# Editing a minibinder against Hsp90

The target is the molecular chaperone Hsp90 from Kocuria, possibly a single domain of it.

Target sequence: MITGTLESIDGAENIVLTRDVPAPIDEVWDAFTVSGRLALWFGTWSGDPASGEVEVSMAFEEEAGSEPYVIVACDKPRHLRVHNLHEDPAQIWTVDVQFSETEGGTHVKFAMPLPPGMEVKYVGAGWEYYLDRMVETVETGQISTKEWPPYEALMAEYESELG

Starting binder: SAEEEIRALVRELFERLRAHRKDREAQRAIYDEFVERFSPFRDRLDLIKRAMDEASLELASSPMAQLAFMPAGISIINRLRQQ

Structure prediction before any mutation:
Amino acid sequence: MITGTLESIDGAENIVLTRDVPAPIDEVWDAFTVSGRLALWFGTWSGDPASGEVEVSMAFEEEAGSEPYVIVACDKPRHLRVHNLHEDPAQIWTVDVQFSETEGGTHVKFAMPLPPGMEVKYVGAGWEYYLDRMVETVETGQISTKEWPPYEALMAEYESELG
Amino acid sequence: SAEEEIRALVRELFERLRAHRKDREAQRAIYDEFVERFSPFRDRLDLIKRAMDEASLELASSPMAQLAFMPAGISIINRLRQQ
């Protein structure tokens, strides 16, 4: 079952996914922003964030490369917004993550504007997978053990429900 | 047939993008090359899109393989549509 929805944010259509994580907000923030913590579920980054730009590399995509990302917002512990650098708008990925405290932990709102021509089915299942991995690693402190093939079925569900 | 040629082009595109994933200048050159190679089929963007959909499902071993392939493919379609 998919968790993502489509939401218009500032005039752009976004895929939006949420998670409730049973951990303090600073720990969930660290899962997205500390390279060693991000490496447990997504990838790594390097460089100097004070420059406004970092290099991000995918750790779990054997053939994935790295690319520069611009830091648009980094308001610890509540708001992270980044996008890659690319001259073609269809190849720009913007990730906007908002964190808020709840009685049981932290609510995470992940939003990504769909690039021109991008259909939700190409991005929805992937972020279901990675966000589930994120939650797992915050709870366990260990590298995620979730595998991709079970999430492939969500592509069809995204197409049927939101496409 | 045109459909068979388009499928072959899409597979080649995705395989070459994967092979040069760490080389942005090579990727840019591959993009420009394939815009030209798809140009004879610009009146059949429906076939190009279908072939990209099929190849992404077939070649995806991970979510980021699809996220890496489809942006470039969609960019080519958009470029051809503007012609």

All structures and binding effects here come from computation, not measurement.

## R21Q and A72D

The binder's loop residue Arg21 lies against target Glu63, Ala64 and Gly65, while its Ala72, in helix 4, grazes target Gln91. True or false: with R21Q and A72D, the binder is predicted to bind less well than its parent, the starting design.

Prediction: True. The variant finds no reliable pose and is dropped. Removing a positive charge and adding a negative one may both be costly beside this acidic surface.

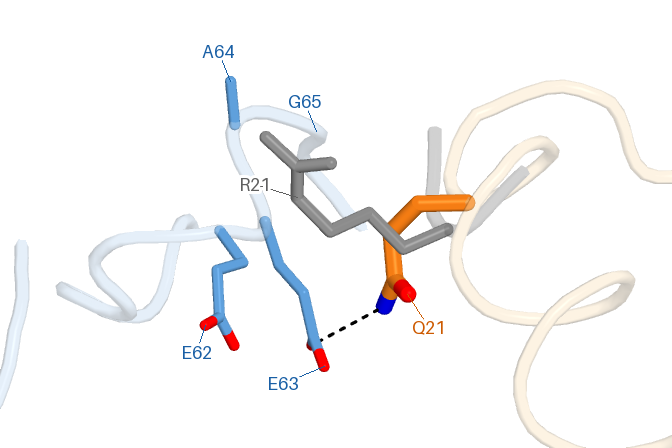
R21Q near target Glu63, Ala64 and Gly65, with the old side chain gray, the new one orange and target residues blue. Throughout, dashed lines are the polar contacts of just the one model drawn; only those that persist from model to model count as bonds in the text.

## K49Y and M64I

The binder's Lys49, in helix 3, forms a salt bridge with target Glu119. Its Met64, in helix 4, touches target Met58, Glu61 and Tyr130. What is the expected binding outcome of K49Y with M64I?

Prediction: Probably unchanged, so the parent stays. Tyr49 hydrogen-bonds to target Glu119 and touches Tyr122, perhaps making up for the salt bridge. Ile64 loses target Tyr130 and the backbone hydrogen bond to Glu61.

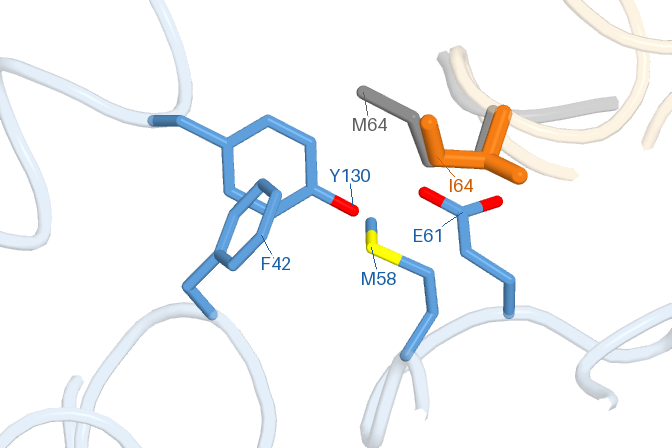
M64I with target Phe42, Met58, Glu61 and Tyr130.

## P63S and M70Q

In binder helix 4, Pro63 nestles against target Gly126, Tyr129, Tyr130 and Trp148, and Met70 meets target Tyr122. Is the P63S, M70Q variant worth synthesizing for tighter binding?

Prediction: Probably not; binding looks unchanged and the parent stays. Ser63 keeps only target Trp148, while Gln70 reaches both Met118 and Tyr122 on the target. The gain may offset the loss.

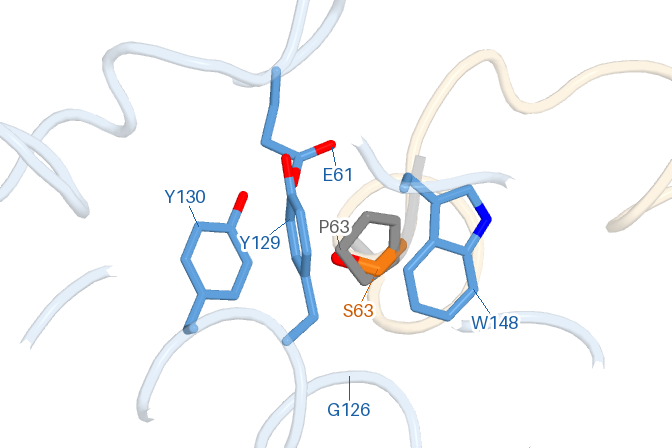
P63S among target Gly126, Tyr129, Tyr130 and Trp148.

## R24Y and S75Q

The binder's Arg24, in helix 2, skims target Pro68 and Leu85. Its Ser75, in helix 4, hydrogen-bonds to target Asp88. True or false: R24Y with S75Q is expected to weaken binding.

Prediction: False; it binds about as well, and the parent stays. Tyr24 settles against target Glu87 and Asp88, possibly compensating for Gln75, which makes no lasting contact.

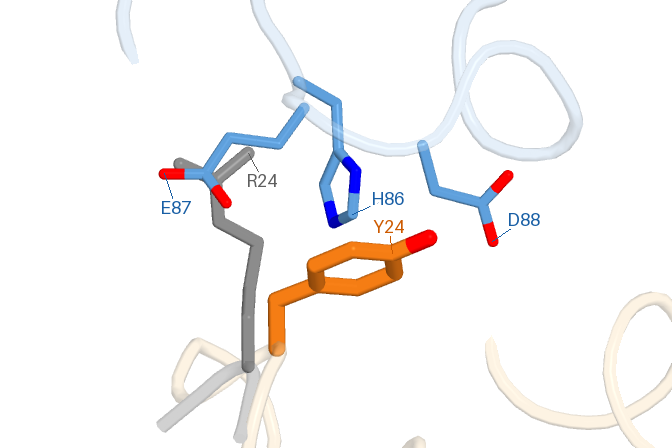
R24Y beside target His86, Glu87 and Asp88, with the old binder laid onto the new pose.

## D53S and Q66F

The binder's Asp53, in helix 3, pairs with target Lys121 and hydrogen-bonds to Tyr122. Its Gln66, in helix 4, touches target Met155. How is binding expected to respond to D53S with Q66F?

Prediction: Probably little change, so neither edit is kept. Phe66 contacts target Tyr122 as well as Met155, but Ser53 gives up both polar bonds, which may cancel any benefit.

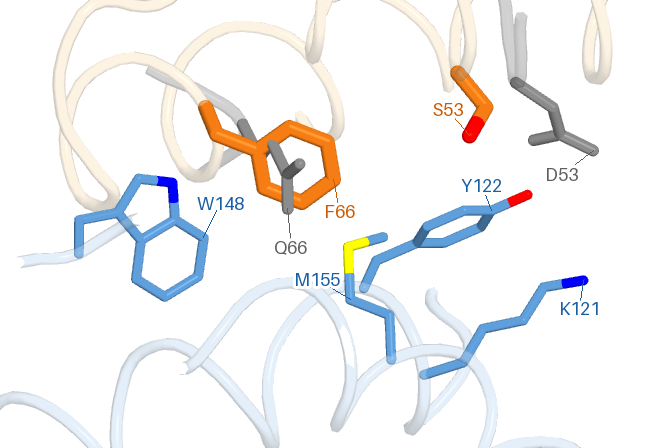
Q66F and D53S with target Lys121, Tyr122, Trp148 and Met155.

## M64L and Q66F

The binder's Met64 rests on target Met58, Glu61 and Tyr130, and its Gln66 on target Met155. Is the M64L, Q66F variant worth making for tighter binding?

Prediction: Yes; it is expected to bind far better and becomes the parent. Leu64 keeps the backbone hydrogen bond to target Glu61 and touches Gly126, Trp127 and Tyr130. Phe66 spans target Tyr122 and Met155. Leucine may suit this aromatic patch, and it favors helices more than isoleucine does, but neither edit is tested alone.

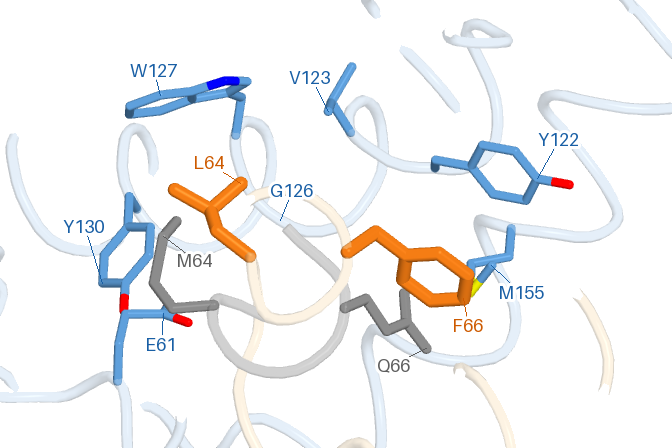
M64L and Q66F with target Glu61, Tyr122, Gly126, Trp127, Tyr130 and Met155.

## M70Q and P71L

In the new parent's helix 4, Met70 touches target Met118, and Pro71 touches target Gln91 and Met118. True or false: with M70Q and P71L, the binder no longer matches its parent.

Prediction: False; it binds about equally, and the parent stays. Gln70 adds target Tyr122 and Leu71 adds target Pro115, but hydrogen bonds from binder Ser61 and Ser62 to target Glu63 disappear, perhaps evening things out.

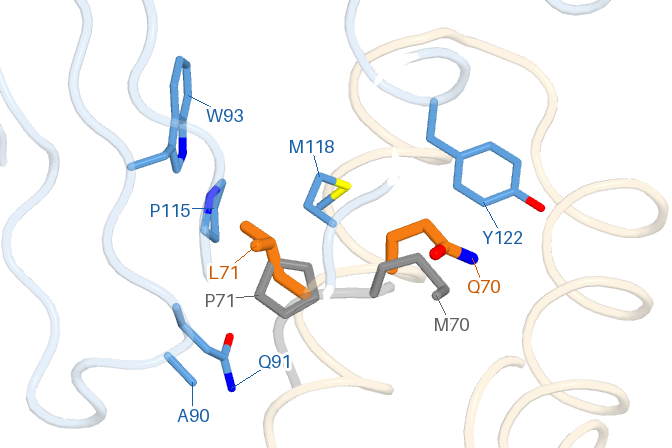
P71L and M70Q near target Gln91, Pro115, Met118 and Tyr122.

## M70Q and N78Q

The binder's Met70 lies on target Met118, while Asn78, further along helix 4, has no regular partner. What binding outcome is expected from M70Q with N78Q?

Prediction: Probably much weaker binding, so the variant is dropped. Gln70 again adds target Tyr122, and Gln78 brushes target Pro116. Binder Ser61 loses its hydrogen bond to target Glu63, but that also happens in the previous variant, so the contacts leave the fall unexplained.

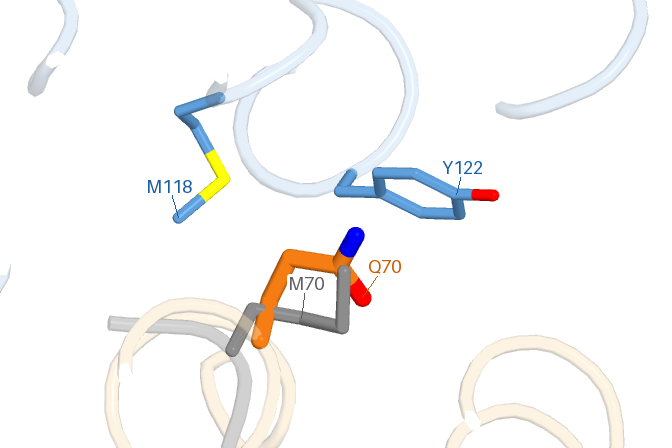
M70Q with target Met118 and Tyr122.

## A60G and M70Q

The binder's Ala60, in the loop before helix 4, grazes target Glu63, and its Met70 touches target Met118. Would the A60G, M70Q variant be worth synthesizing for tighter binding?

Prediction: No, it probably binds far worse, and the parent stays. Gly60 still grazes target Glu63 and Gln70 adds Tyr122, but binder Ala65 and Ala68 lose touch with that glutamate. Glycine may loosen the loop that positions the helix.

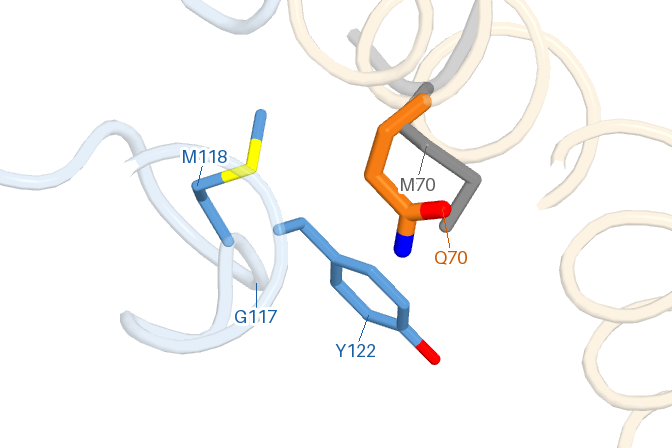
M70Q beside target Gly117, Met118 and Tyr122.

## L67F and P71L

The binder's Leu67, in helix 4, sits among target Trp93, Met112 and Val123. A turn later, Pro71 meets target Gln91 and Met118. True or false: L67F with P71L is expected to leave the binder weaker than its parent.

Prediction: True, by a wide margin; neither edit is kept. Phe67 adds target Met118 and Leu71 adds target Pro115, yet binder Arg18 and Arg21 lose contacts. Since P71L is tolerated alongside M70Q, the bulky ring is the likelier culprit, perhaps crowding the pocket.

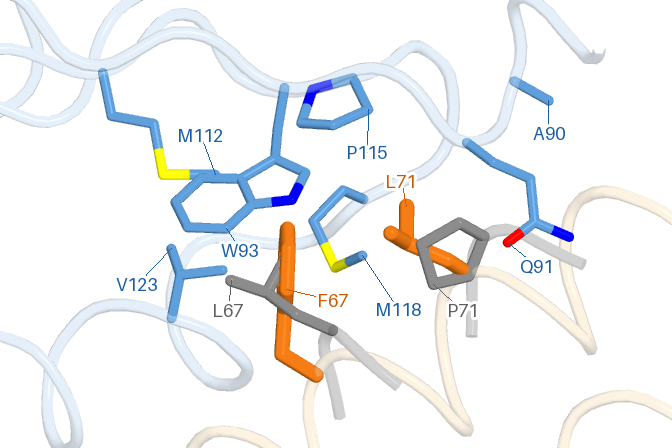
L67F and P71L with target Gln91, Trp93, Met112, Pro115, Met118 and Val123.

## D53L and F66Y

The binder's Asp53 now hydrogen-bonds to target Tyr122 while sitting near the like-charged Glu119. Its Phe66 touches target Tyr122 and Met155. What should binding do under D53L with F66Y?

Prediction: Probably fall sharply, so the parent stays. Leu53 removes the repulsion and keeps touching target Tyr122, but cannot hydrogen-bond to it. Tyr66 trades target Met155 for Met118, possibly to make room for its hydroxyl. Either edit could be responsible.

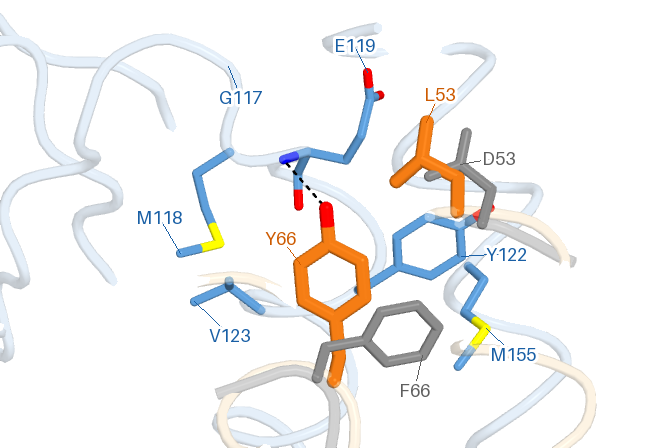
F66Y and D53L with target Met118, Glu119, Tyr122 and Met155.

## A68Y and M70Q

In binder helix 4, Ala68 touches target Glu63 and Met70 touches target Met118. Is the A68Y, M70Q variant worth making if the goal is tighter binding?

Prediction: Yes, it likely binds better, and it becomes the parent. Tyr68 reaches target Met58, Glu63 and Ala64 and hydrogen-bonds to Glu67, while Gln70 adds target Tyr122. No earlier pairing with M70Q is predicted to improve binding, which suggests, without proving, that the larger residue at 68 helps.

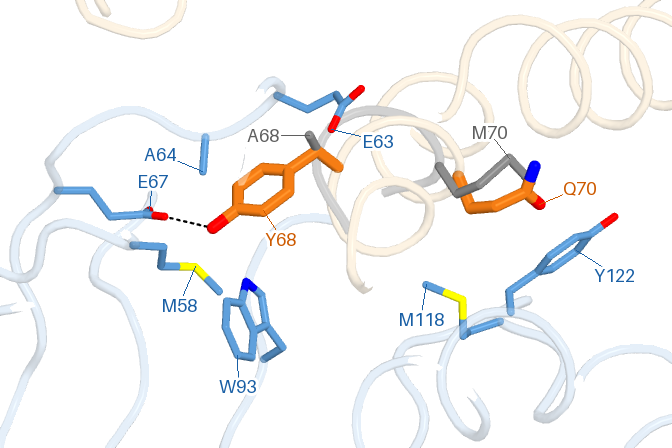
A68Y and M70Q with target Met58, Glu63, Ala64, Glu67, Met118 and Tyr122.

## P71L and N78Q

The parent's Pro71 touches target Gln91 and Met118, and its Asn78 skims target Ala90. True or false: with P71L and N78Q, the binder falls behind its parent.

Prediction: False; it is expected to bind better and becomes the parent. Leu71 adds target Trp93 and Pro115, while Gln78 only brushes target Ala90 and Pro116. Leucine misses that tryptophan in earlier variants, so the gain may depend on neighboring binder residues such as Tyr68.

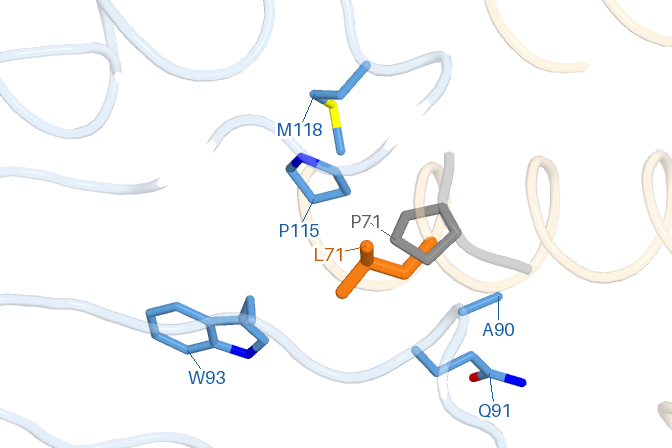
P71L among target Gln91, Trp93, Pro115 and Met118.

## R24V and P63V

The binder's Arg24 lightly touches target Glu67, Pro68, Leu85 and His86. Its Pro63 rests against target Gly126, Tyr129, Tyr130 and Trp148. What is the expected effect on binding of R24V with P63V?

Prediction: Probably a large loss, with no dependable pose; the parent stays. Branched valine may fit poorly at the start of helix 4, where proline and serine are both tolerated, though R24V could also contribute.

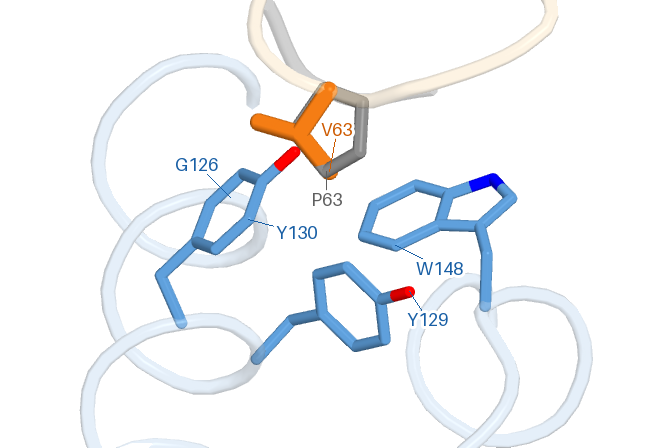
P63V with target Gly126, Tyr129, Tyr130 and Trp148.

## S62A and Y68F

The binder's loop residue Ser62 grazes target Phe60, Tyr130 and Trp148. Its Tyr68 now touches target Met58 and hydrogen-bonds to Glu67, Tyr69 and Trp93. Does the S62A, Y68F variant merit synthesis for tighter binding?

Prediction: Probably not; binding looks unchanged and the parent stays. Ala62 meets target Glu61, while Phe68 holds no lasting contact. New bonds from binder Arg21 and Arg24 to target Glu62 and Glu67 may compensate, so the tyrosine's hydroxyl does not appear essential.

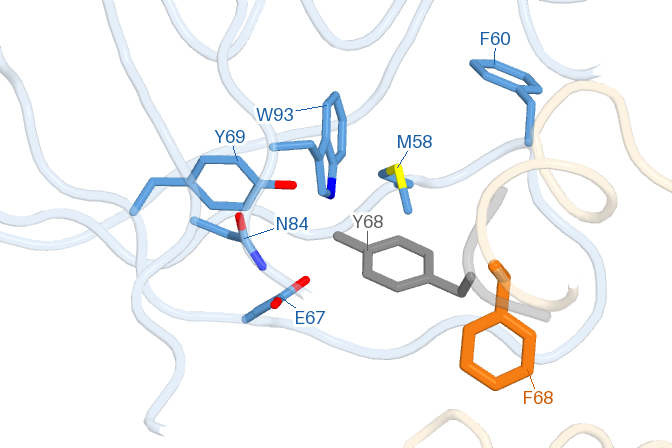
Y68F near target Met58, Glu67, Tyr69 and Trp93.

## What the predictions favor

The best design carries M64L, Q66F, A68Y, M70Q, P71L and N78Q. It is predicted to bind far better than the start, with a confidently modelled interface.

Final binder: SAEEEIRALVRELFERLRAHRKDREAQRAIYDEFVERFSPFRDRLDLIKRAMDEASLELASSPLAFLYFQLAGISIIQRLRQQ

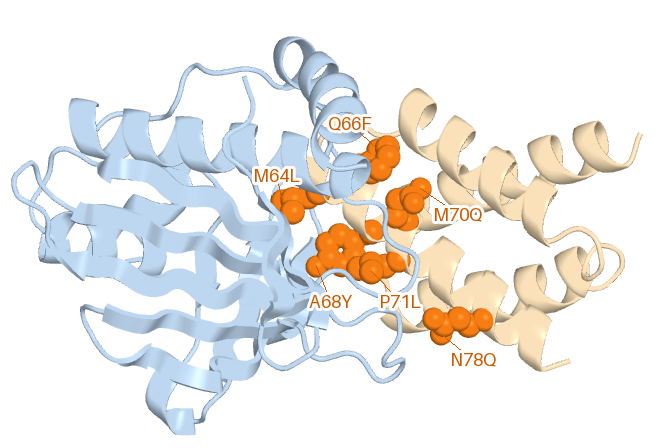
The final complex, with the target pale blue, the binder pale orange and side chains that differ from the start as orange spheres.

The predictions favor a largely hydrophobic face on binder helix 4. Pro63 fits against target Tyr129, Tyr130 and Trp148. Leucines at 64, 67 and 71 surround target Trp93, with Leu71 and Ile74 also covering target Met118. Aromatic rings suit position 66, against target Tyr122, and position 68, where tyrosine reaches target Met58 and Glu67. The value of the glutamines at 70 and 78 is unclear, since both appear in gains and losses.

Polar binder residues line the rim: Arg28 and Lys49 pair with target Glu87 and Glu119, and Asp53 and Ser75 hydrogen-bond to target Tyr122 and Asp88. Several of these can be replaced with little predicted effect.

The predictions discourage glycine at 60, valine at 63, phenylalanine at 67, D53L with F66Y, and a more negative charge through R21Q with A72D. Every variant carries two edits, so each preference is an inference, and added contacts alone do not ensure better predicted binding.